# Reading a nanobody interface on an SH3 domain-containing protein

The surface the binder covers is mostly β-strand, bordered by loops and a touch of helix, with valines set among charged side chains. It belongs to the histone acetyltransferase Rv0428c-like SH3 domain-containing protein from Nocardiaceae, and the sequence shown may be just one domain. The binder is a nanobody.

Target: MTSREPGPPVIGGRVVVRYRLPPGGSHPLTDVIGTLEQLEPTVVIRTADDRVVEIERADIVRLKALGPKPVRRSDGRVR

Starting nanobody: QVQLQESGGGLEQAGDSLRLSCAASGLTVSSYGMGWFRQAPGKEREFVAYILGGTNTAYYTNSVKGRFTISRDNAKNTVYLQMNSLKPEDTAVYYCARGRKGVFYNDPSGVDYWGQGTQVTVSS

Co-folded model of the target and the binder:
């Protein structure tokens, strides 16, 4: 079922998070894609290269479940 | 100005335990993620442990899982690293760090403030 929107985000699932960055950077927003490890009290994402980010829930603009990683290169590659 | 001061380093034998302390001044430890990094001679500074702001949830590099524990005492404005079952490969200068929320905290580039470092040496 790789072509349909997944259900709501769940712990252990692949997600994309768009969130506000701390002041002082050149960009106000960024995206992160990874495995959702925690939803409360903060959102924690582990990327495929084993980096971890903690995001205040108030800074999240969008949190969305993704489908499985693409198997081959395609036009549907996500950021 | 903001300071992070590590203490507790020293010379230990393999299998021993040691606790590092990181006292903060000019900043609070309770509202930010705090971490420990280490640097062995001739190597890049590497992530060891991180404790999330506000929840005490902790993350560790694989080589220290089950042996090291990071903790925080908000009343003393201090972060600790309990190091058990020390190995010669743990020999390094250990640095306390305060990370920015919203950036990767197992990445040195996400660190706002570094301590001065404390040497840990483990003989075999």
């Amino acid at each position: 079922m790789t072509s349909r929107e997944p259900g709501p985000p769940v712990i252990g699932g692949r997600v994309v998070v768009r969130y506000r960055l701390p002041p002082g950077g050149s960009h106000p927003l960024t995206d992160v894609i990874g495995t959702l490890e925690q939803l409360e009290p903060t959102v924690v994402i582990r990327t495929a290269d084993d980096r971890v980010v903690e995001i205040e829930r108030a800074d999240i603009v969008r949190l969305k479940a993704l489908g499985p990683k693409p198997v081959r290169r395609s036009d549907g590659r996500v950021r | 100005q903001v300071q992070l001061q590590e203490s507790g380093g020293g010379l230990e034998q393999a299998g021993d335990s040691l606790r590092l302390s990181c006292a903060a001044s000019g900043l609070t430890v309770s509202s930010y993620g705090m971490g420990w990094f280490r640097q062995a001679p001739g190597k890049e500074r590497e992530f060891v442990a991180y404790i999330l702001g506000g929840t005490n949830t902790a993350y560790y590099t694989n080589s220290v899982k089950g042996r090291f524990t990071i903790s925080r005492d908000n009343a003393k404005n201090t972060v600790y690293l309990q190091m058990n079952s020390l190995k010669p490969e743990d020999t390094a200068v250990y640095y306390c760090a305060r990370g920015r929320k919203g950036v990767f905290y197992n990445d040195p580039s996400g660190v706002d403030y570094w301590g001065q470092g404390t040497q840990v040496t483990v003989s075999s």

Every structure and outcome here is computed, with effects judged by comparing predicted interfaces, and nothing is measured. Each trial alters the incumbent, the best design so far. Substitutions are always in the binder, and numbering runs sequentially along each chain, without an antibody scheme.

## 1. V103D

Problem: The starting nanobody has no reliable placement on the target, so Val103, in its CDR3 loop, has no known partner. What does an acidic side chain do here?

Solution: V103D is predicted to be harmless but no improvement, so the start remains the incumbent. Asp103 only grazes target Val52, Val53 and Glu54, perhaps too lightly to matter.

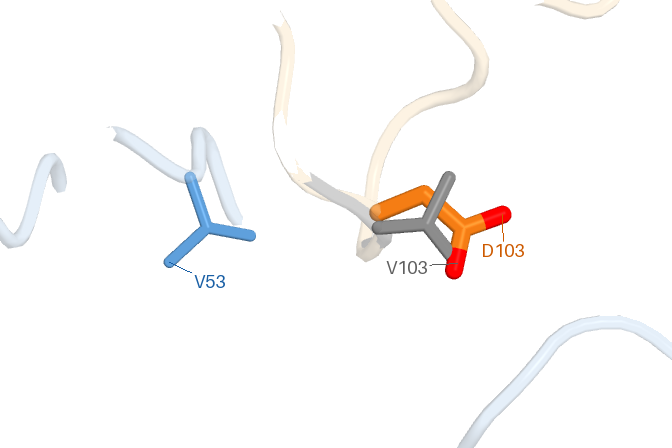
V103D near target Val53, with the old side chain gray, the new one orange and target residues blue, as in all close-ups. These views use one predicted model apiece and draw its polar contacts as dashes; a bond that most other predictions lack is treated as absent in the text.

## 2. R100S and G102E

Problem: Neither Arg100 nor Gly102 in CDR3 has established contacts. What if the loop loses a positive charge and gains a negative one?

Solution: The pair comes out behind in the prediction. Placement stays uncertain, so contacts cannot explain the decline.

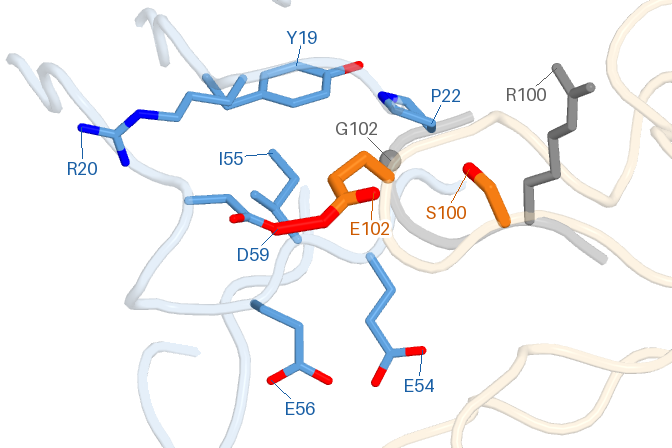
R100S and G102E with target Tyr19, Pro22, Glu54 and Glu56.

## 3. N106Q

Problem: Asn106 in CDR3 also lacks a defined partner. Does lengthening its amide side chain by one carbon matter?

Solution: The modelled interaction gets stronger, and the new incumbent carries N106Q. The nanobody now has a credible placement, with Gln106 hydrogen-bonding to the backbone of target Asp50 and resting against Arg51. The extra reach probably makes this possible.

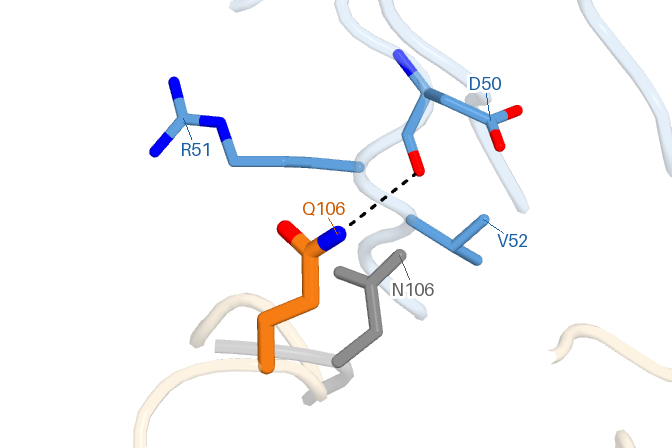
N106Q beside target Asp50, Arg51 and Val52.

## 4. K101N and F104D

Problem: Binder Lys101 touches target Thr42, Glu54 and Glu56, forming a salt bridge with the last. Binder Phe104 nestles among target Val32, Thr47, Arg51, Val52 and Val53. Can smaller polar residues serve?

Solution: Together they are predicted to be harmful, and the placement becomes uncertain. Asparagine cannot form a salt bridge, and aspartate suits a largely nonpolar patch poorly; either could be responsible.

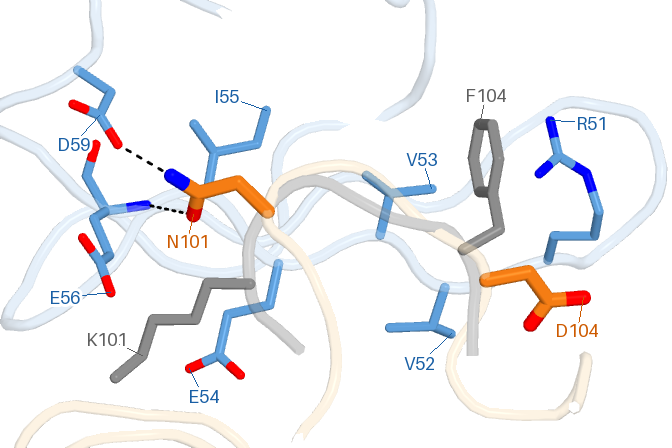
K101N and F104D with target Arg51, Val53, Glu54 and Glu56.

## 5. G102Y and F104G

Problem: The backbone of binder Gly102 hydrogen-bonds to target Tyr19 and to the backbone of Glu54, while Phe104 covers the valine-rich patch. Can the aromatic ring move two places earlier?

Solution: The calculation strongly disfavors this arrangement and finds no dependable docking. Tyrosine may crowd a close backbone approach, while glycine would leave the patch bare.

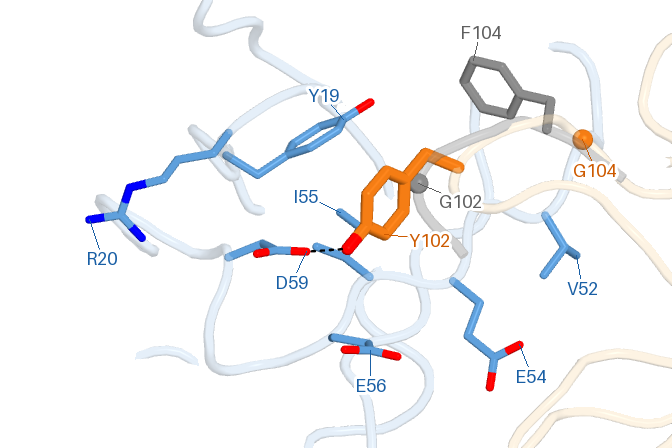
G102Y and F104G with target Tyr19, Val52 and Glu54.

## 6. D107E

Problem: Asp107 in CDR3 makes no lasting contact with the target. Does a longer acid change anything?

Solution: The prediction hardly moves, and the incumbent stands. Glu107 finds no stable partner either, which probably explains the indifference.

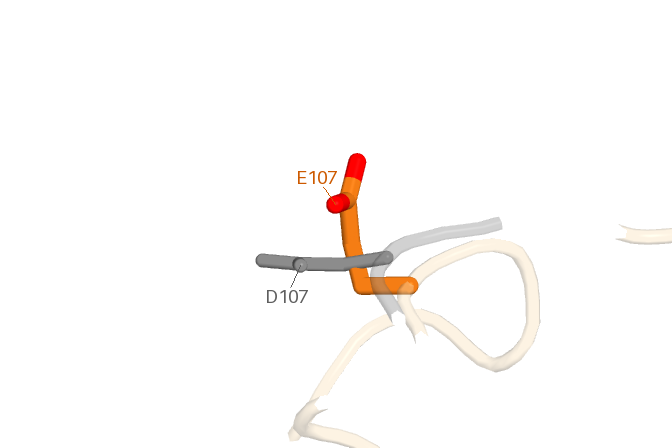
D107E, with no target residue close enough to draw.

## 7. R100I and Q106R

Problem: Binder Arg100 leans on target Pro22, and Gln106 bonds to the target's Asp50 backbone beside Arg51. How do isoleucine and arginine fare in their places?

Solution: They are predicted to diminish binding sharply, leaving no trustworthy arrangement. Arg106 would bring positive charge near target Arg51, a plausible penalty, but R100I may contribute too.

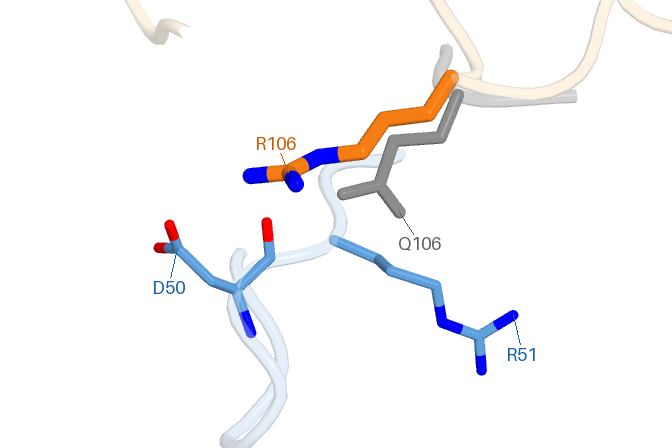
Q106R, laid onto the earlier design's pose, beside target Asp50 and Arg51.

## 8. F104R and Y105F

Problem: Binder Phe104 lies on the valine-rich patch, and Tyr105 rests against target Val52, sharing a backbone hydrogen bond with it. What if the first becomes charged and the second loses its hydroxyl?

Solution: The modelled interaction gets weaker, and its geometry is no longer clear. Phenylalanine could still make the backbone bond, so suspicion falls on arginine among the target's valines, although the pair cannot prove it.

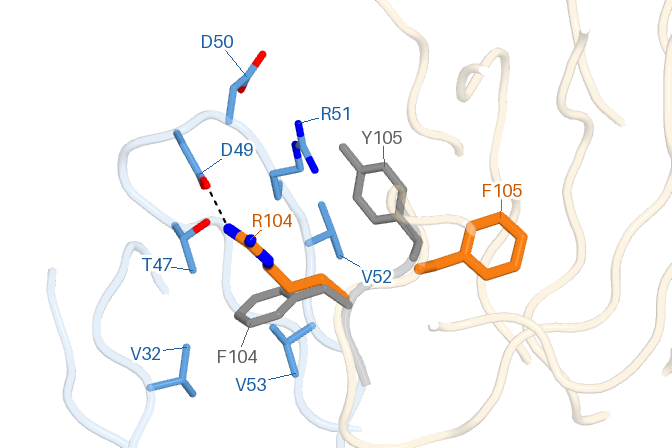
F104R and Y105F with target Val32, Thr47, Arg51, Val52 and Val53.

## 9. G102R and F104G

Problem: Binder Gly102 bonds through its backbone to target Tyr19 and Glu54, and Phe104 covers the nonpolar patch. What follows from arginine at the first site and glycine at the second?

Solution: This variant falls far behind in the prediction, without a settled placement. It shares F104G with trial 5, so losing the ring could underlie both results, as could enlarging residue 102.

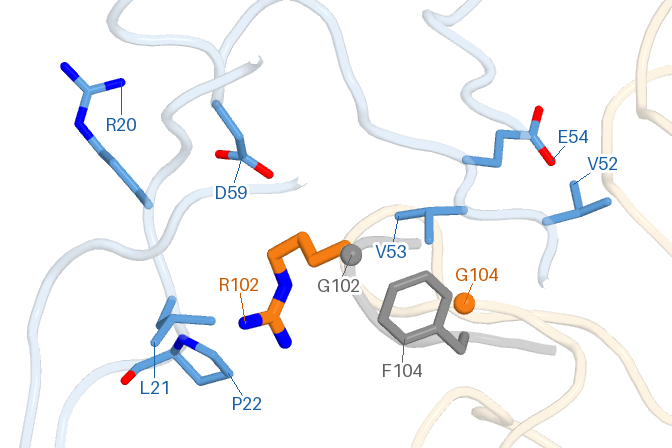
G102R and F104G with target Pro22, Val53, Glu54 and Asp59.

## 10. L52F and Y59F

Problem: In the binder's CDR2 loop, Leu52 touches target Val44, while Tyr59 hydrogen-bonds to target Glu37 and lies against Arg46 and Val52. Does phenylalanine suit both sites?

Solution: The pair is disfavored by the calculation, and the docking becomes doubtful. A ring may be too bulky at 52, or the hydroxyl at 59 may be missed; this trial cannot say which.

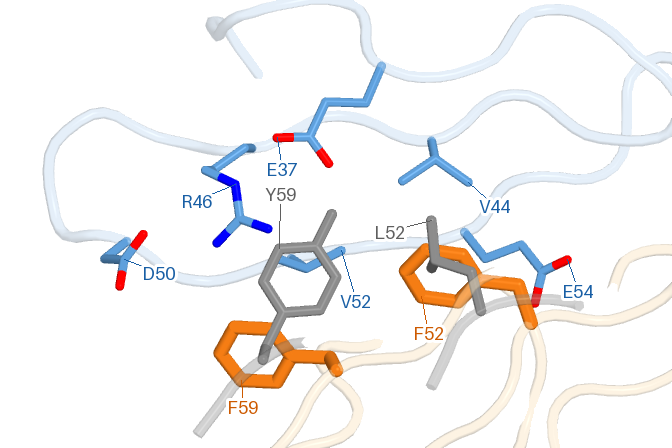
L52F and Y59F with target Glu37, Val44, Arg46 and Val52.

## 11. F104H

Problem: Binder Phe104 contacts target Val32, Thr47, Arg51, Val52 and Val53. Will another aromatic ring do?

Solution: F104H is predicted to be harmful, and no convincing complex emerges. This lone substitution shows that the position matters in its own right. Histidine is probably too small and polar for the patch.

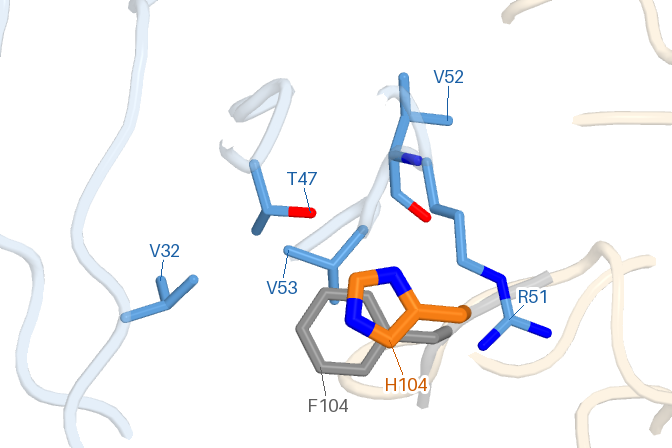
F104H among target Val32, Thr47, Arg51, Val52 and Val53.

## 12. G53K and V103G

Problem: Gly53 in the binder's CDR2 has no consistent partner, and Val103 only brushes target Val52 and Val53. What comes of adding one side chain and removing another?

Solution: The pair comes out ahead in the prediction, and both enter the incumbent. Binder Lys53 forms a salt bridge with target Glu56, and its backbone hydrogen-bonds to Glu54, while Gly103 remains peripheral. Elsewhere, binder Asp107 gains a salt bridge with target Arg51, Arg100 leaves target Pro22, and Lys101 stops resting against target Glu54 and Glu56. The new charge pairs plausibly outweigh those losses, though neither substitution is tested alone.

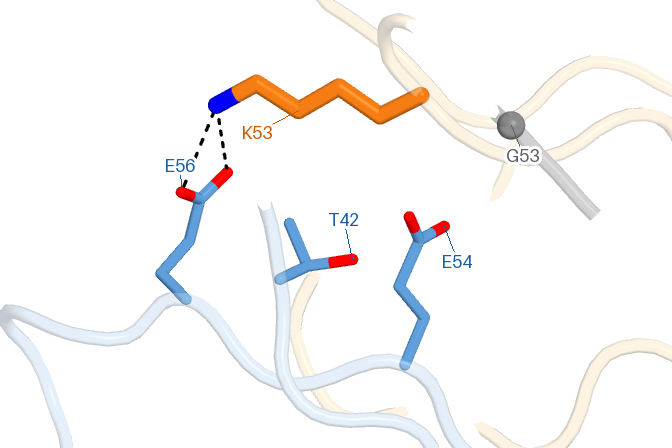
G53K with target Thr42, Glu54 and Glu56.

## 13. Q106G

Problem: Binder Gln106 now hydrogen-bonds to the backbones of target Asp50 and Val52 and lies against Arg51. What happens without its side chain?

Solution: The modelled interaction gets much weaker, and the placement is lost. Glycine offers neither side-chain bonds nor packing, and it may also loosen the loop.

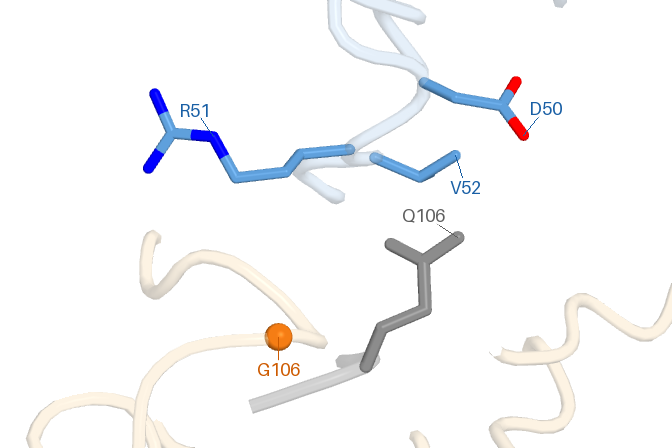
Q106G beside target Asp50, Arg51 and Val52.

## 14. F104P

Problem: In this incumbent, Phe104 touches target Thr47, Arg51, Val52 and Val53. Can proline's compact nonpolar ring stand in?

Solution: F104P is predicted to diminish binding. The nanobody still docks, but Pro104 touches only target Arg51. Nonpolar character seems insufficient without the size to span the patch.

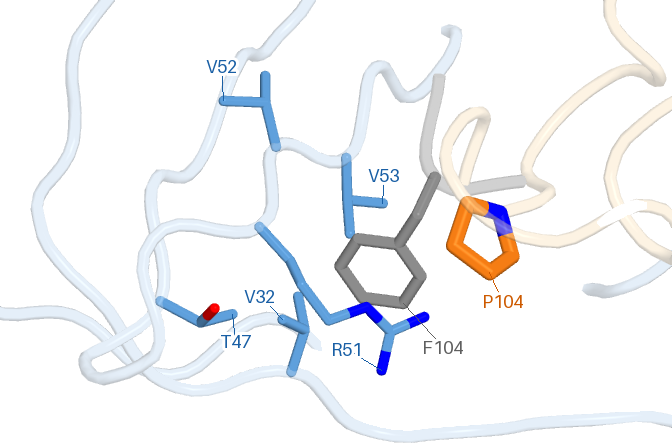
F104P among target Val32, Thr47, Arg51, Val52 and Val53.

## 15. Q106K and D107V

Problem: Binder Gln106 bonds to the target backbone at Asp50 and Val52, and Asp107 pairs with target Arg51. How do lysine and valine compare?

Solution: The calculation disfavors them. Lys106 keeps the Asp50 backbone bond and adds a salt bridge to that residue, but sits near positively charged target Arg46. Val107 merely skims target Arg51. Repulsion and the lost charge pair may together outweigh the gain.

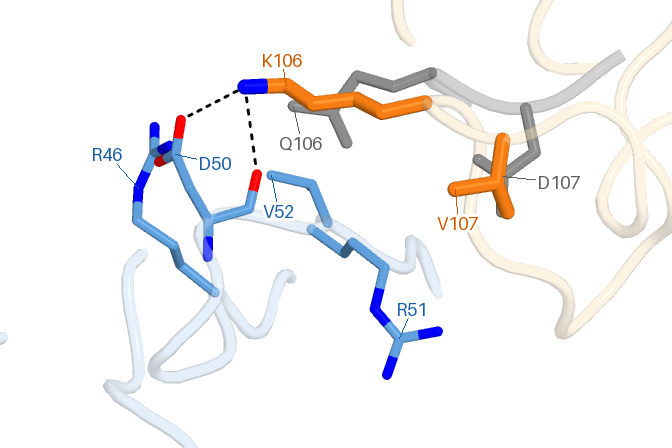
Q106K and D107V with target Arg46, Asp50, Arg51 and Val52.

## 16. G103F and Q106F

Problem: Binder Gly103 lightly brushes target Val52, Val53 and Glu54, while Gln106 bonds to the target's backbone. What do two large rings do here?

Solution: They are predicted to be harmless, with no gain to displace the incumbent. Phe103 meets target Leu21, Phe106 rests on target Val52, and binder Tyr105 shifts its packing from Val52 to Glu54, which it also hydrogen-bonds. These contacts may compensate for glutamine's bonds, which evidently are not indispensable.

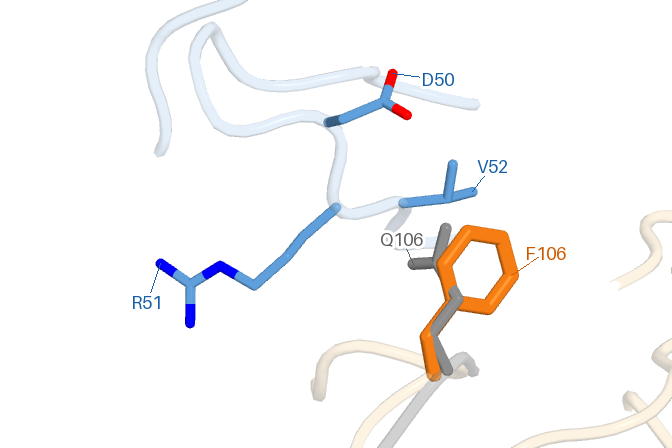
Q106F beside target Asp50, Arg51 and Val52.

## 17. G102K

Problem: Binder Gly102 hydrogen-bonds through its backbone to target Tyr19, with acidic target residues nearby. How does lysine fare?

Solution: G102K is predicted to be very harmful, and no reliable docking survives. Acidic, aromatic and basic replacements have all accompanied declines, and this one acts alone. The site probably needs glycine's small size or backbone freedom.

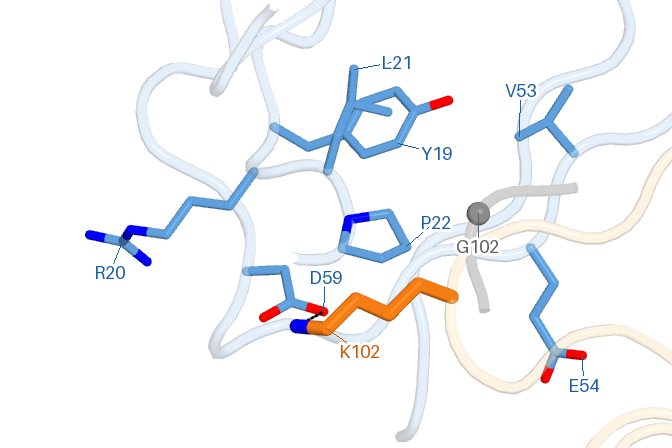
G102K with target Tyr19, Pro22, Glu54 and Asp59.

## 18. K101R and Y105I

Problem: Binder Lys101 now only grazes target Pro22, while Tyr105 lies against target Val52 and bonds to its backbone. What do arginine and isoleucine offer?

Solution: They are predicted to boost binding greatly, and both join the incumbent. Arg101 lies against target Glu56 and forms a salt bridge with Asp59. Ile105 keeps both interactions with target Val52. Arginine's reach and isoleucine's liking for strand conformations could each help, and the credit cannot be divided.

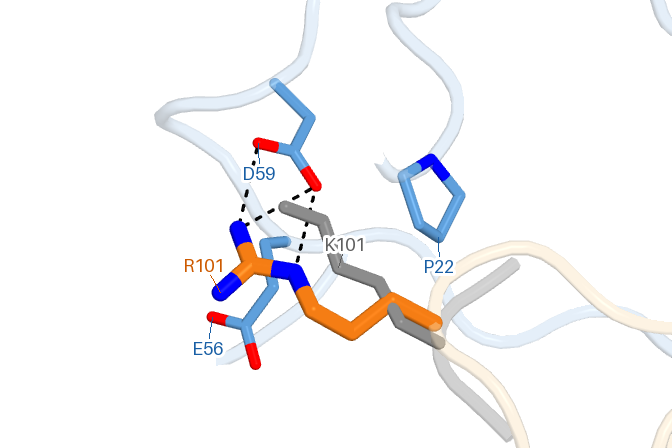
K101R with target Pro22, Glu56 and Asp59.

## 19. Y59F

Problem: Binder Tyr59 hydrogen-bonds to target Glu37 and touches target Val52. What is its hydroxyl worth?

Solution: The modelled interaction is essentially unchanged, and the incumbent keeps tyrosine. Phe59 retains the Val52 contact without the hydrogen bond, so that bond seems to add little. This points toward L52F as the problem in trial 10, although the surrounding design has since changed.

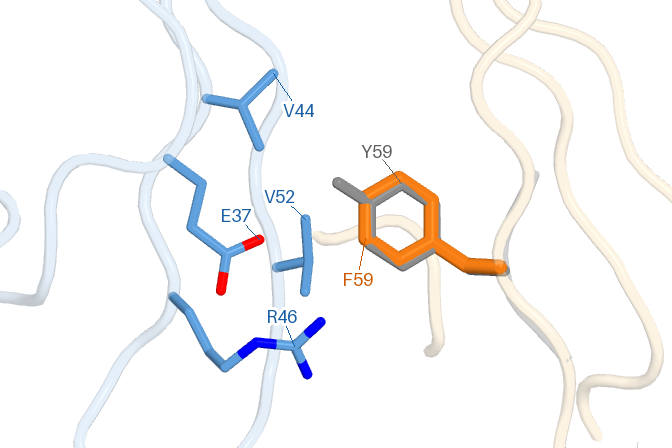
Y59F with target Glu37, Val44, Arg46 and Val52.

## What this target wants

The best design comes from trial 18 and carries G53K, K101R, V103G, Y105I and N106Q. It comes out far ahead of the start in the prediction, with a confidently modelled interface.

Final nanobody: QVQLQESGGGLEQAGDSLRLSCAASGLTVSSYGMGWFRQAPGKEREFVAYILKGTNTAYYTNSVKGRFTISRDNAKNTVYLQMNSLKPEDTAVYYCARGRRGGFIQDPSGVDYWGQGTQVTVSS

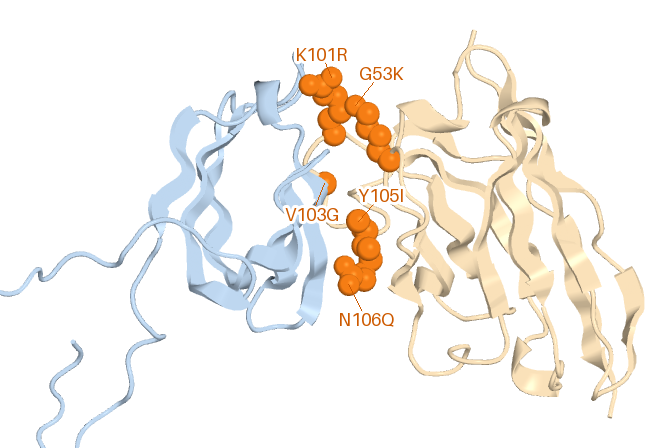
The whole final complex, with the target pale blue, the binder pale orange and side chains that differ from the start as orange spheres.

The predictions favor a CDR3 that runs along the target strand around Val52. Binder position 102 wants glycine beside target Tyr19, and 104 wants phenylalanine's large nonpolar ring over the valine-rich patch. Ile105 supplies backbone pairing and nonpolar contact. Position 106 favors a long, uncharged side chain: glutamine, or phenylalanine in combination with Phe103.

Around this core, the favored designs match charges, with binder Lys53 and Arg101 facing target Glu56 and Asp59, and binder Asp107 facing target Arg51, though these gains come only from paired substitutions. In CDR2, Leu52 contacts target Val44, and residue 59 lays a ring on target Val52.

Binder position 103 and the hydroxyl at 59 appear forgiving. The calculations argue against large side chains at 102, smaller or polar residues at 104, glycine at 106 and, more tentatively, positive charge at 106 or extra bulk at 52.